# Mutating a nanobody against SH3 domain-binding glutamic acid-rich-like protein 1

The target was SH3 domain-binding glutamic acid-rich-like protein 1 from the fish group Percomorphaceae, possibly just one domain of it.

Target sequence: MVIKVYIASSSGSTSIKKQQQDVMGFLAANKIEFEECDIAANEANRKWMRENVPEESRPATGNPLPPQIFNESKYCGEAEALAKKEQQ

Starting nanobody (VHH, 118 residues): QVKLEESGGGLVQAGGSLRLSCAASGSTNLIYSMGWFRQAPGKEREFVADINFIGRRTYYADSVKGRFTIYRDNYKNTVYLQMNSLKPEDTAVYYCNARALGARGSYWGQGTQVTVSS

Backbone model:
Amino acid sequence: MVIKVYIASSSGSTSIKKQQQDVMGFLAANKIEFEECDIAANEANRKWMRENVPEESRPATGNPLPPQIFNESKYCGEAEALAKKEQQ
Amino acid sequence: QVKLEESGGGLVQAGGSLRLSCAASGSTNLIYSMGWFRQAPGKEREFVADINFIGRRTYYADSVKGRFTIYRDNYKNTVYLQMNSLKPEDTAVYYCNARALGARGSYWGQGTQVTVSS
Repeated sequence: MVIKVYIASSSGSTSIKKQQQDVMGFLAANKIEFEECDIAANEANRKWMRENVPEESRPATGNPLPPQIFNESKYCGEAEALAKKEQQ
Repeated sequence: QVKLEESGGGLVQAGGSLRLSCAASGSTNLIYSMGWFRQAPGKEREFVADINFIGRRTYYADSVKGRFTIYRDNYKNTVYLQMNSLKPEDTAVYYCNARALGARGSYWGQGTQVTVSS
């Protein structure tokens, strides 16, 4: 099992920064090994993340935003998606 | 592999309280949320409450907000649902649900019956 977390190291968004910290904190606290994939300066990581988020997990407009979590090539969700939006 | 074991169900009068417990065992370090769904006879299963361990956020169905509280034991992989001001319409089988980063993604308990009499 290889967990990959796509993040933006230079995001100007406080919300994105906090979500990234929450994900990293969870993984560290649970001793889950993971690989950081920075999308800010790495175009290949950015392209891969945007292409591999499932259609149902994409925003209504624009591109998927970090953080995004994968178990190898299988999508696990973004922090908010993992928080569950199963209200209905 | 994750196993979920619910407990705490039973019969209670309207206005009363119950606390449900869901204990997780196995590969619990991969679990990122735990919560509760319920299903009354002849009805579809519906969301009740969830606690997400990423950012420690809680979520509630509108029908239970203010009456039910979900919380996690810091030392155990156990989540509790405190149910106050119970109504007959809360009568259902309550199922624990856990979501995990592993390949399966989701796990369910066997259910515990809650019956609220008027």

The site on the target included two helical stretches, K18 to N30 and A79 to Q87, along with strand and loop residues such as M1, I32, N71 and C76. Numbering runs sequentially along each chain and follows no antibody scheme. All structures and binding effects described here were computed, and none was measured in a laboratory.

In the starting model, the nanobody's Y32, F53 and I54 gathered around target F26, while its L30 lay against target M1 and I32 and its L101 against target C76. Each variant was built on the best design so far, called the template, and all mutations were in the nanobody.

## Variant 1: R104→P

R104→P in CDR3 was predicted to boost binding. Neither side chain held a steady contact with the target, but the pose shifted. Binder N52 and Y59 gained hydrogen bonds to the backbone of target A83, while those from binder N29 to target N30 and binder L101 to target N71 were lost. Proline restricts the backbone, so it may have acted through loop shape. This became the template.

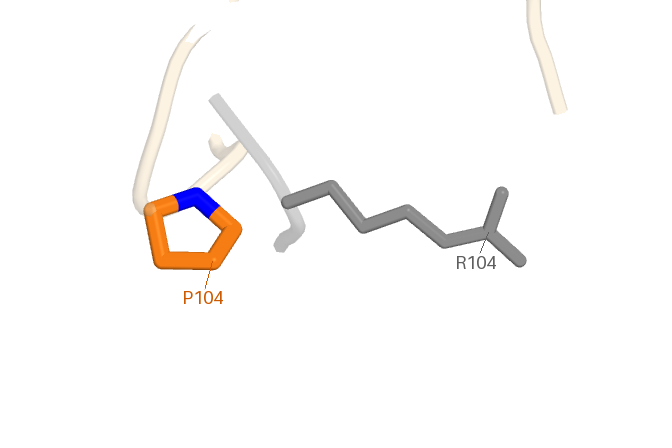
R104→P, with the old binder laid onto the new pose, the old side chain gray and the new one orange; target residues, blue in close-ups, were too distant to draw. The close-ups each come from a single predicted structure, whose polar contacts are dashed; the description keeps to bonds found in a majority of the models.

## Variant 2: N29→F + Y32→F + S106→F

Together, N29→F + Y32→F + S106→F were expected to reduce affinity, and they were dropped. In the template, Y32 rested on target F26 and L82, while N29 and S106 only grazed the target. Each mutation removed a hydrogen-bonding group, but the variant could not be placed reliably, so the cause stayed unclear.

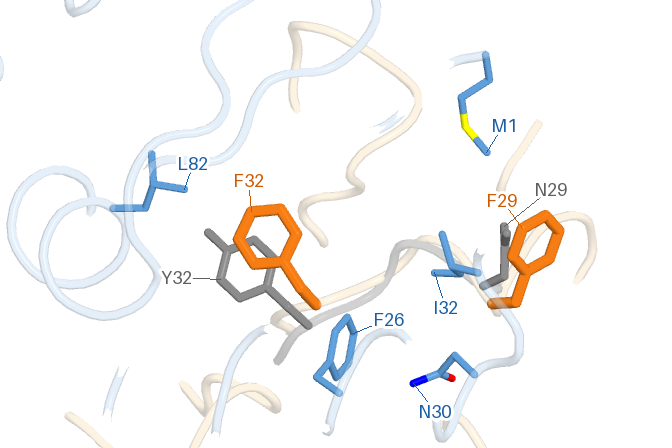
Y32→F and N29→F with target M1, F26, N30, I32 and L82.

## Variant 3: Y32→R + Y59→T + L101→H

Y32→R + Y59→T + L101→H was predicted to diminish binding sharply. Binder Y32 and L101 had both leaned on target F26, and Y59 on target K84 and K85. No dependable pose emerged. Charged or polar groups beside the F26 ring could be costly to strip of water, though no single mutation could be blamed. The template was kept.

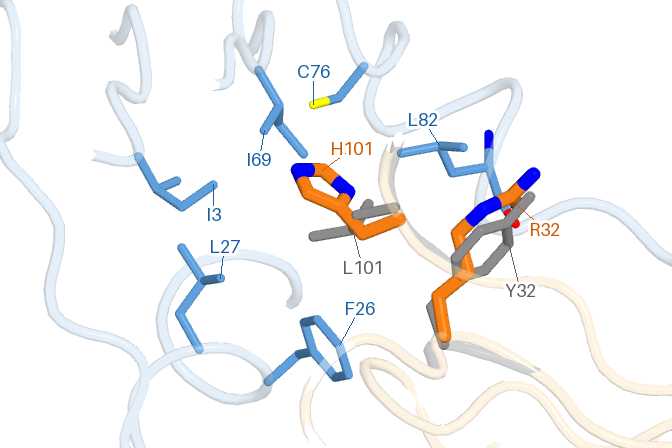
L101→H and Y32→R, laid onto the earlier pose, with target residues including F26, C76 and L82.

## Variant 4: G55→L + N97→R + L101→F

The combination G55→L + N97→R + L101→F was expected to reduce affinity greatly and was discarded. Binder G55 had been just within reach of target D22, N97 had no steady partner, and L101 sat against target F26 and C76. A rigid ring may have fitted that spot poorly, but the uncertain pose left this untested.

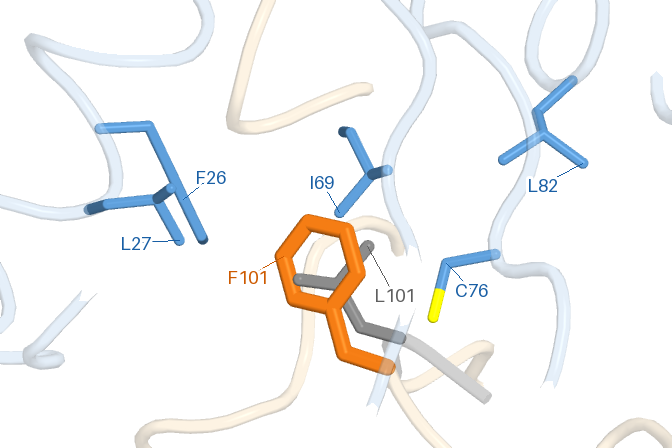
L101→F with target F26, L27, I69, C76 and L82.

## Variant 5: N29→S + R57→K + R99→G

N29→S + R57→K + R99→G was predicted to diminish binding severely, so the template stood. Binder N29 had made only light contact, whereas R57 and R99 formed salt bridges with target D22 and E86, respectively. Lysine kept the charge at 57, but glycine removed it at 99 and may have loosened CDR3. There was no trustworthy pose to check this against.

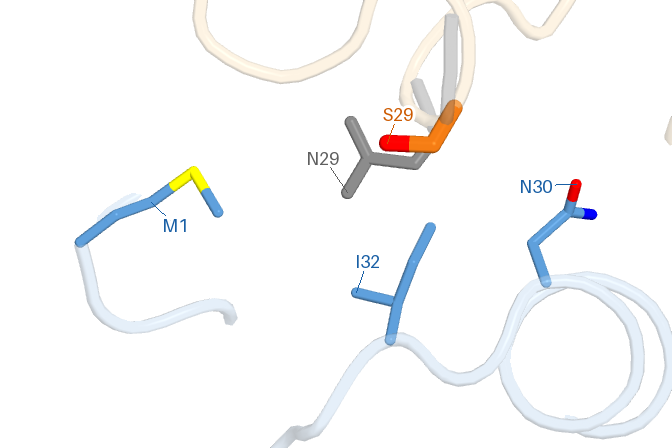
N29→S with target M1, N30 and I32.

## Variant 6: F53→V

On its own, F53→V in CDR2 was expected to reduce affinity by a wide margin. The phenylalanine had lain against target F26, and with valine the nanobody had no well-defined placement. A short, branched side chain probably could not replace the contact between two aromatic rings. F53 stayed.

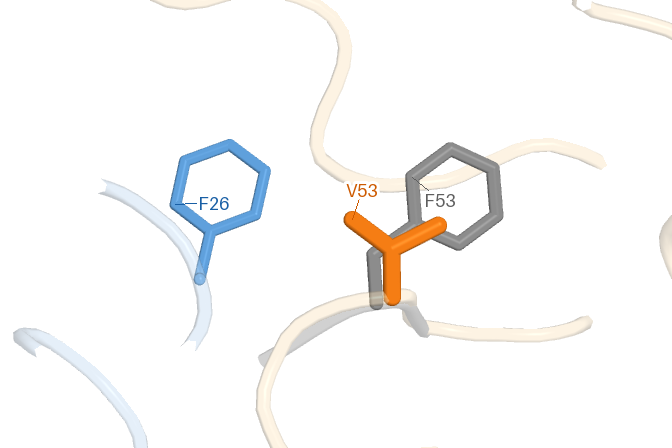
F53→V, laid onto the earlier pose, beside target F26.

## Variant 7: N52→M

The CDR2 mutation N52→M was predicted to diminish binding and was not kept. Asparagine had hydrogen-bonded to the backbone of target L82, A83 and K84. Methionine lacks the amide for such bonds, which plausibly explained the loss, although its own contacts could not be established.

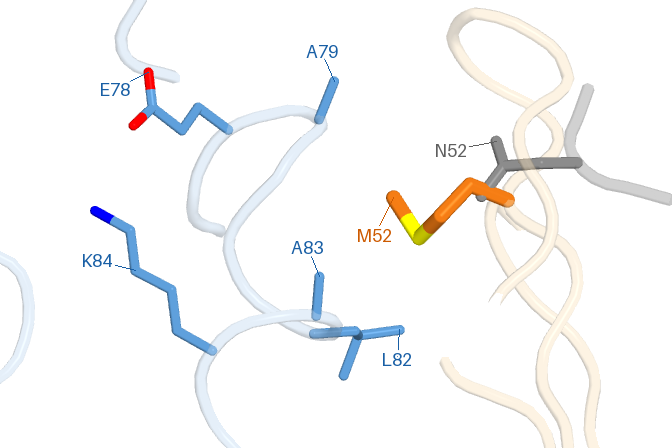
N52→M with target E78, A79, L82, A83 and K84.

## Variant 8: N52→F + L101→M

Pairing N52→F with L101→M was expected to reduce affinity steeply. This again removed the amide that bonded to the target backbone, and it also altered the leucine against target F26 and C76. The pose was unreliable, and the two effects could not be separated. Neither mutation was carried forward.

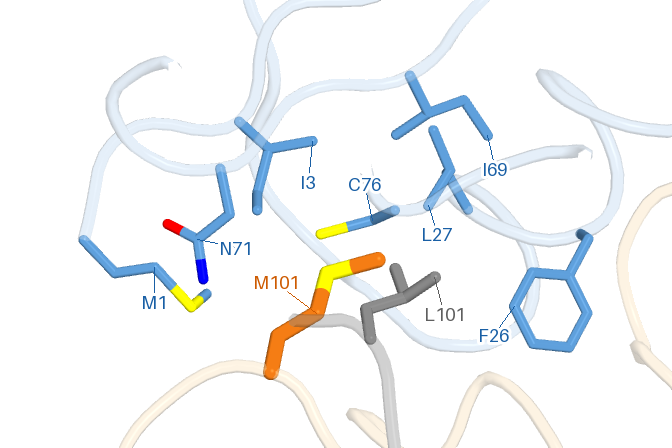
L101→M with target residues including F26, L27, I69, N71 and C76.

## Variant 9: G55→Y

G55→Y in CDR2 was expected to enhance affinity. Where glycine had only brushed target D22, tyrosine spread across Q19, D22 and V23, probably covering helix surface that had been left open. The pose moved too: binder N29 regained its bond to the backbone of target N30, and binder N52 lost its bonds to target L82 and A83. The variant became the template.

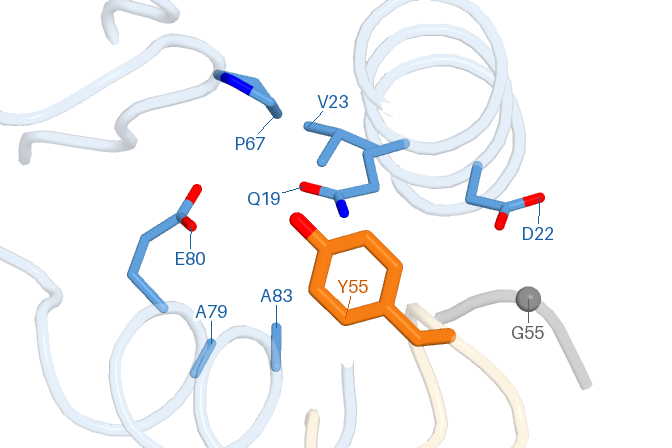
G55→Y with target residues including Q19, D22 and V23.

## Variant 10: L30→A

Trimming CDR1 with L30→A was predicted to diminish binding. Leucine had nestled against target M1 and I32, whereas alanine only skimmed target F26 and I32. A methyl group may have been too small to contribute at this spot, and the template kept its leucine.

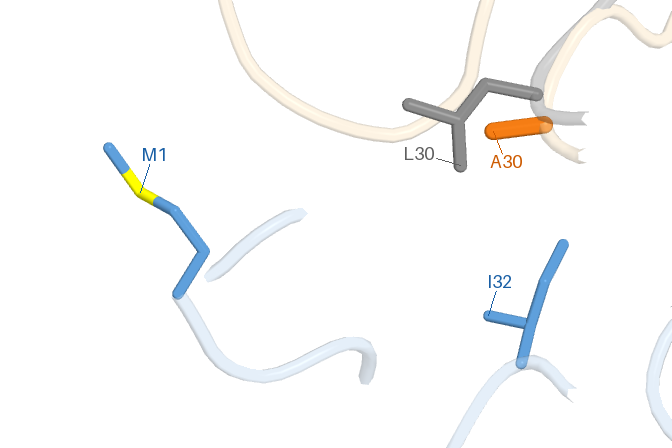
L30→A with target M1 and I32.

## Variant 11: L30→Y + G102→A

L30→Y + G102→A was predicted to boost binding, and both mutations entered the template. Tyrosine preserved the contacts with target M1 and I32, while alanine in CDR3 firmed up a glancing contact with M1. Binder Y32 gained a hydrogen bond to the backbone of target G77, and L101 recovered its backbone bond to target N71. Replacing a flexible glycine may have steadied CDR3, but neither mutation was tested alone.

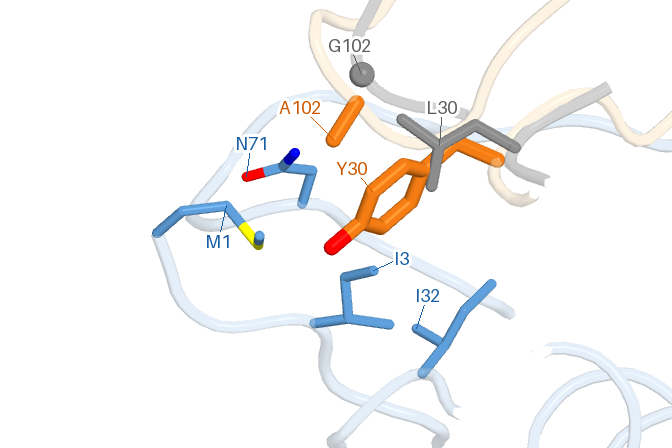
L30→Y and G102→A with target M1, I3, I32 and N71.

## Variant 12: R99→L

In CDR3, R99→L was expected to enhance affinity. Arginine had touched target L82 and formed a salt bridge with E86, while leucine settled against target E78, A79 and L82. Exposed salt bridges often contribute little, so compact nonpolar packing may have been worth more. L99 joined the template, even though binder A102 and P104 lost some packing.

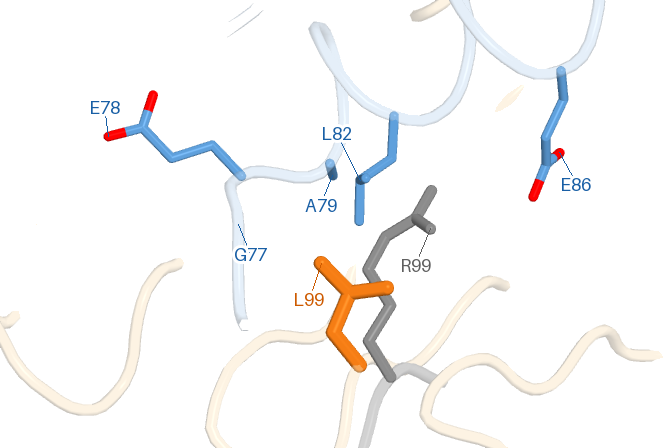
R99→L with target G77, E78, A79, L82 and E86.

## Variant 13: Y30→N

Y30→N left predicted binding about the same. Asparagine gave up the tyrosine's packing on target M1 and only grazed I32, which binder L101 now reached. That new contact may have compensated, and a large hydrophobic residue at binder position 30 was apparently dispensable in this template. Y30 was retained.

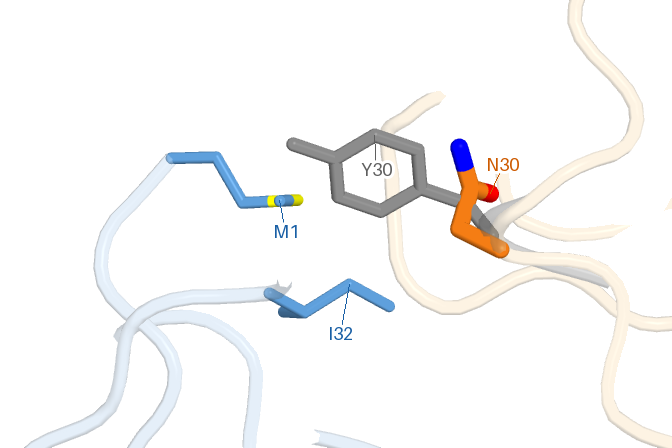
Y30→N with target M1 and I32.

## Variant 14: I54→V

Expected affinity hardly changed with I54→V in CDR2. Valine, one carbon smaller, still met target V23 and F26 but no longer reached D22. This suggested that the two hydrophobic partners were the ones that mattered. The template kept I54.

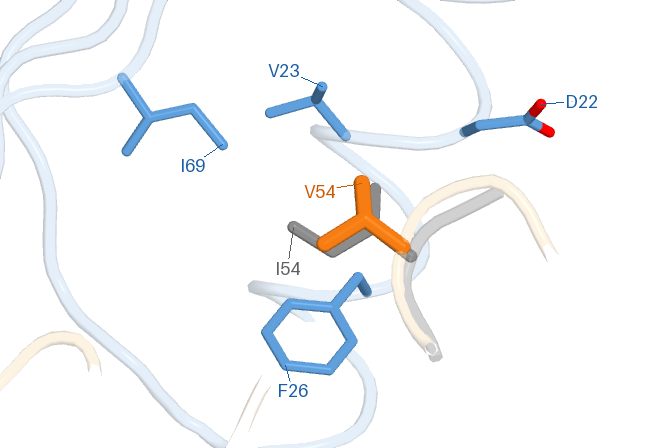
I54→V with target D22, V23, F26 and I69.

## Variant 15: Y55→K + L101→T

Y55→K + L101→T was predicted to diminish binding drastically and was set aside. Binder Y55 had covered target Q19, D22 and V23, and L101 had engaged target N71 and C76. The model gave no credible new pose. Both replacements were more polar, so lost packing was a reasonable guess, with any attraction between lysine and target D22 failing to offset it.

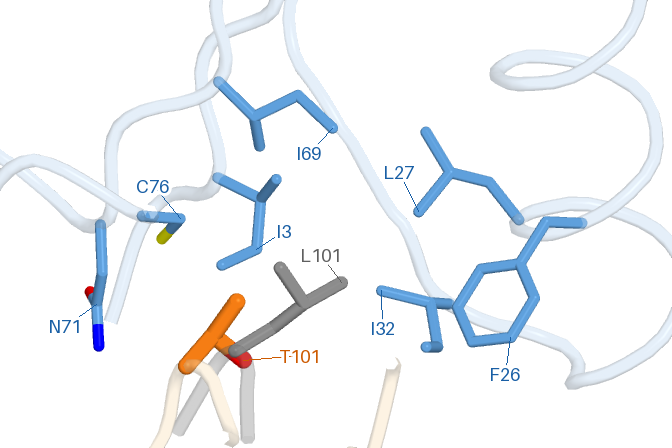
L101→T, laid onto the earlier pose, with target residues including F26, N71 and C76.

## Variant 16: L99→V + L101→V

Shortening two CDR3 leucines with L99→V + L101→V was expected to reduce affinity greatly. V99 scarcely reached target L82, and V101 made only faint contact with target N71 and C76. The pose shifted, and framework residues F37 and F47 lost their packing on target A79, E80 and A83. Since valine is also hydrophobic, reach or shape probably mattered at one or both positions. Both leucines stayed.

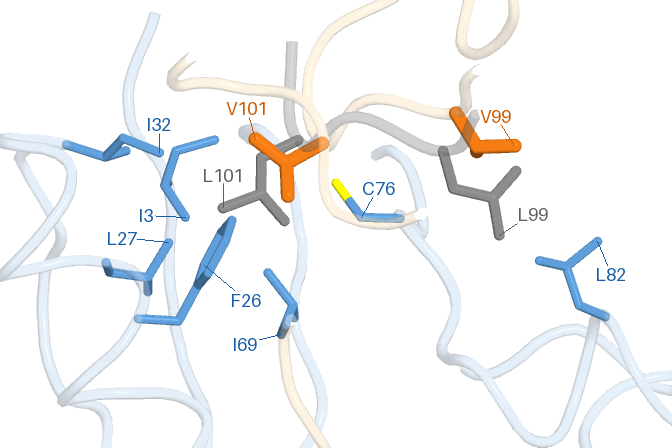
L101→V and L99→V with target residues including F26, I69, C76 and L82.

## Variant 17: N29→Y

N29→Y in CDR1 was predicted to leave binding essentially unchanged and was not adopted. The asparagine's hydrogen bond to the backbone of target N30 disappeared, and tyrosine only brushed target F26, N30 and I32. That bond therefore seemed to be worth little.

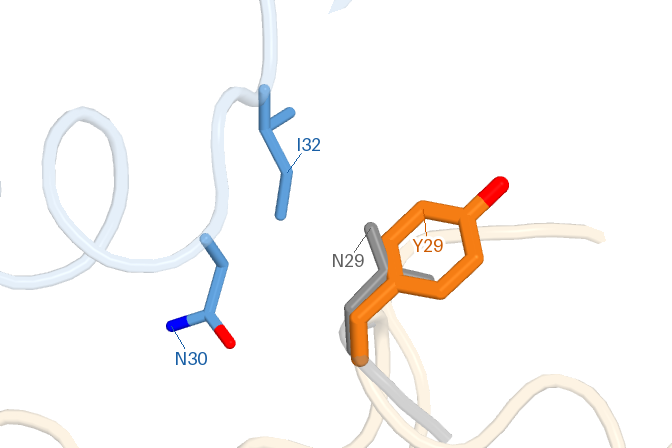
N29→Y with target N30 and I32.

## Variant 18: N29→S + Y59→I + A100→S

Combined, N29→S + Y59→I + A100→S were expected to enhance affinity, and all were kept. Their own contacts did not explain why: S29 lost the bond to target N30, I59 only just reached target E80, and S100 had no steady partner. The benefit may have been indirect, since binder R57 gained a salt bridge with target E78 and A102 a backbone hydrogen bond to target N71. Binder P104 also traded a backbone bond to target K74 for packing against it.

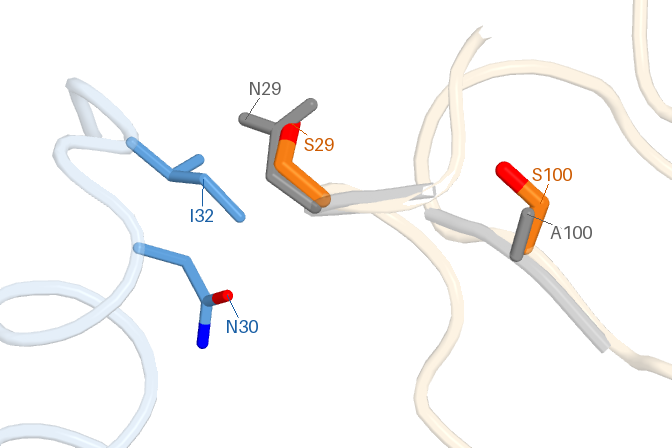
N29→S and A100→S with target N30 and I32.

## The resulting design

Variant 18 was the best overall and was predicted to bind far better than the starting nanobody. It carried N29→S + L30→Y + G55→Y + Y59→I + R99→L + A100→S + G102→A + R104→P, and its interface was modelled with confidence.

Final sequence: QVKLEESGGGLVQAGGSLRLSCAASGSTSYIYSMGWFRQAPGKEREFVADINFIYRRTIYADSVKGRFTIYRDNYKNTVYLQMNSLKPEDTAVYYCNALSLAAPGSYWGQGTQVTVSS

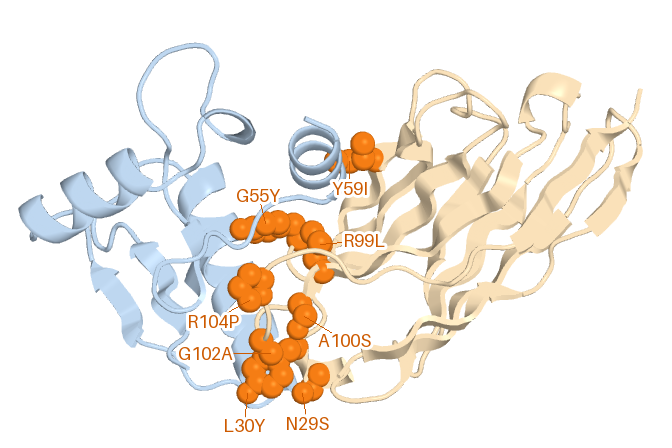
The final complex, with the target pale blue, the binder pale orange and side chains that differ from the start as orange spheres.

## What this target wants from a binder

The predictions favored aromatic and aliphatic cover for the target helix from Q19 to F26. On the binder, that meant phenylalanine at 53, isoleucine or valine at 54 and tyrosine at 55, with Y32 spanning target F26, C76 and G77. In CDR3 they favored leucine at 99 against target E78, A79 and L82, and proline at 104. Leucine also looked safest at 101, beside target N71 and C76, although its replacements always came with other mutations.

Around this core, binder R56 and R57 paired with target D22 and E78, and framework F37 and F47 lay on the helix beginning at target A79. None of these was tested alone. Binder position 29 was tolerant, and position 30 accepted tyrosine or asparagine, though alanine fared worse than leucine.

The predictions argued against shrinking F53, shortening both CDR3 leucines, or putting large nonpolar residues at 52. With less certainty, they also disfavored charged or strongly polar replacements at binder positions 32, 55 and 101.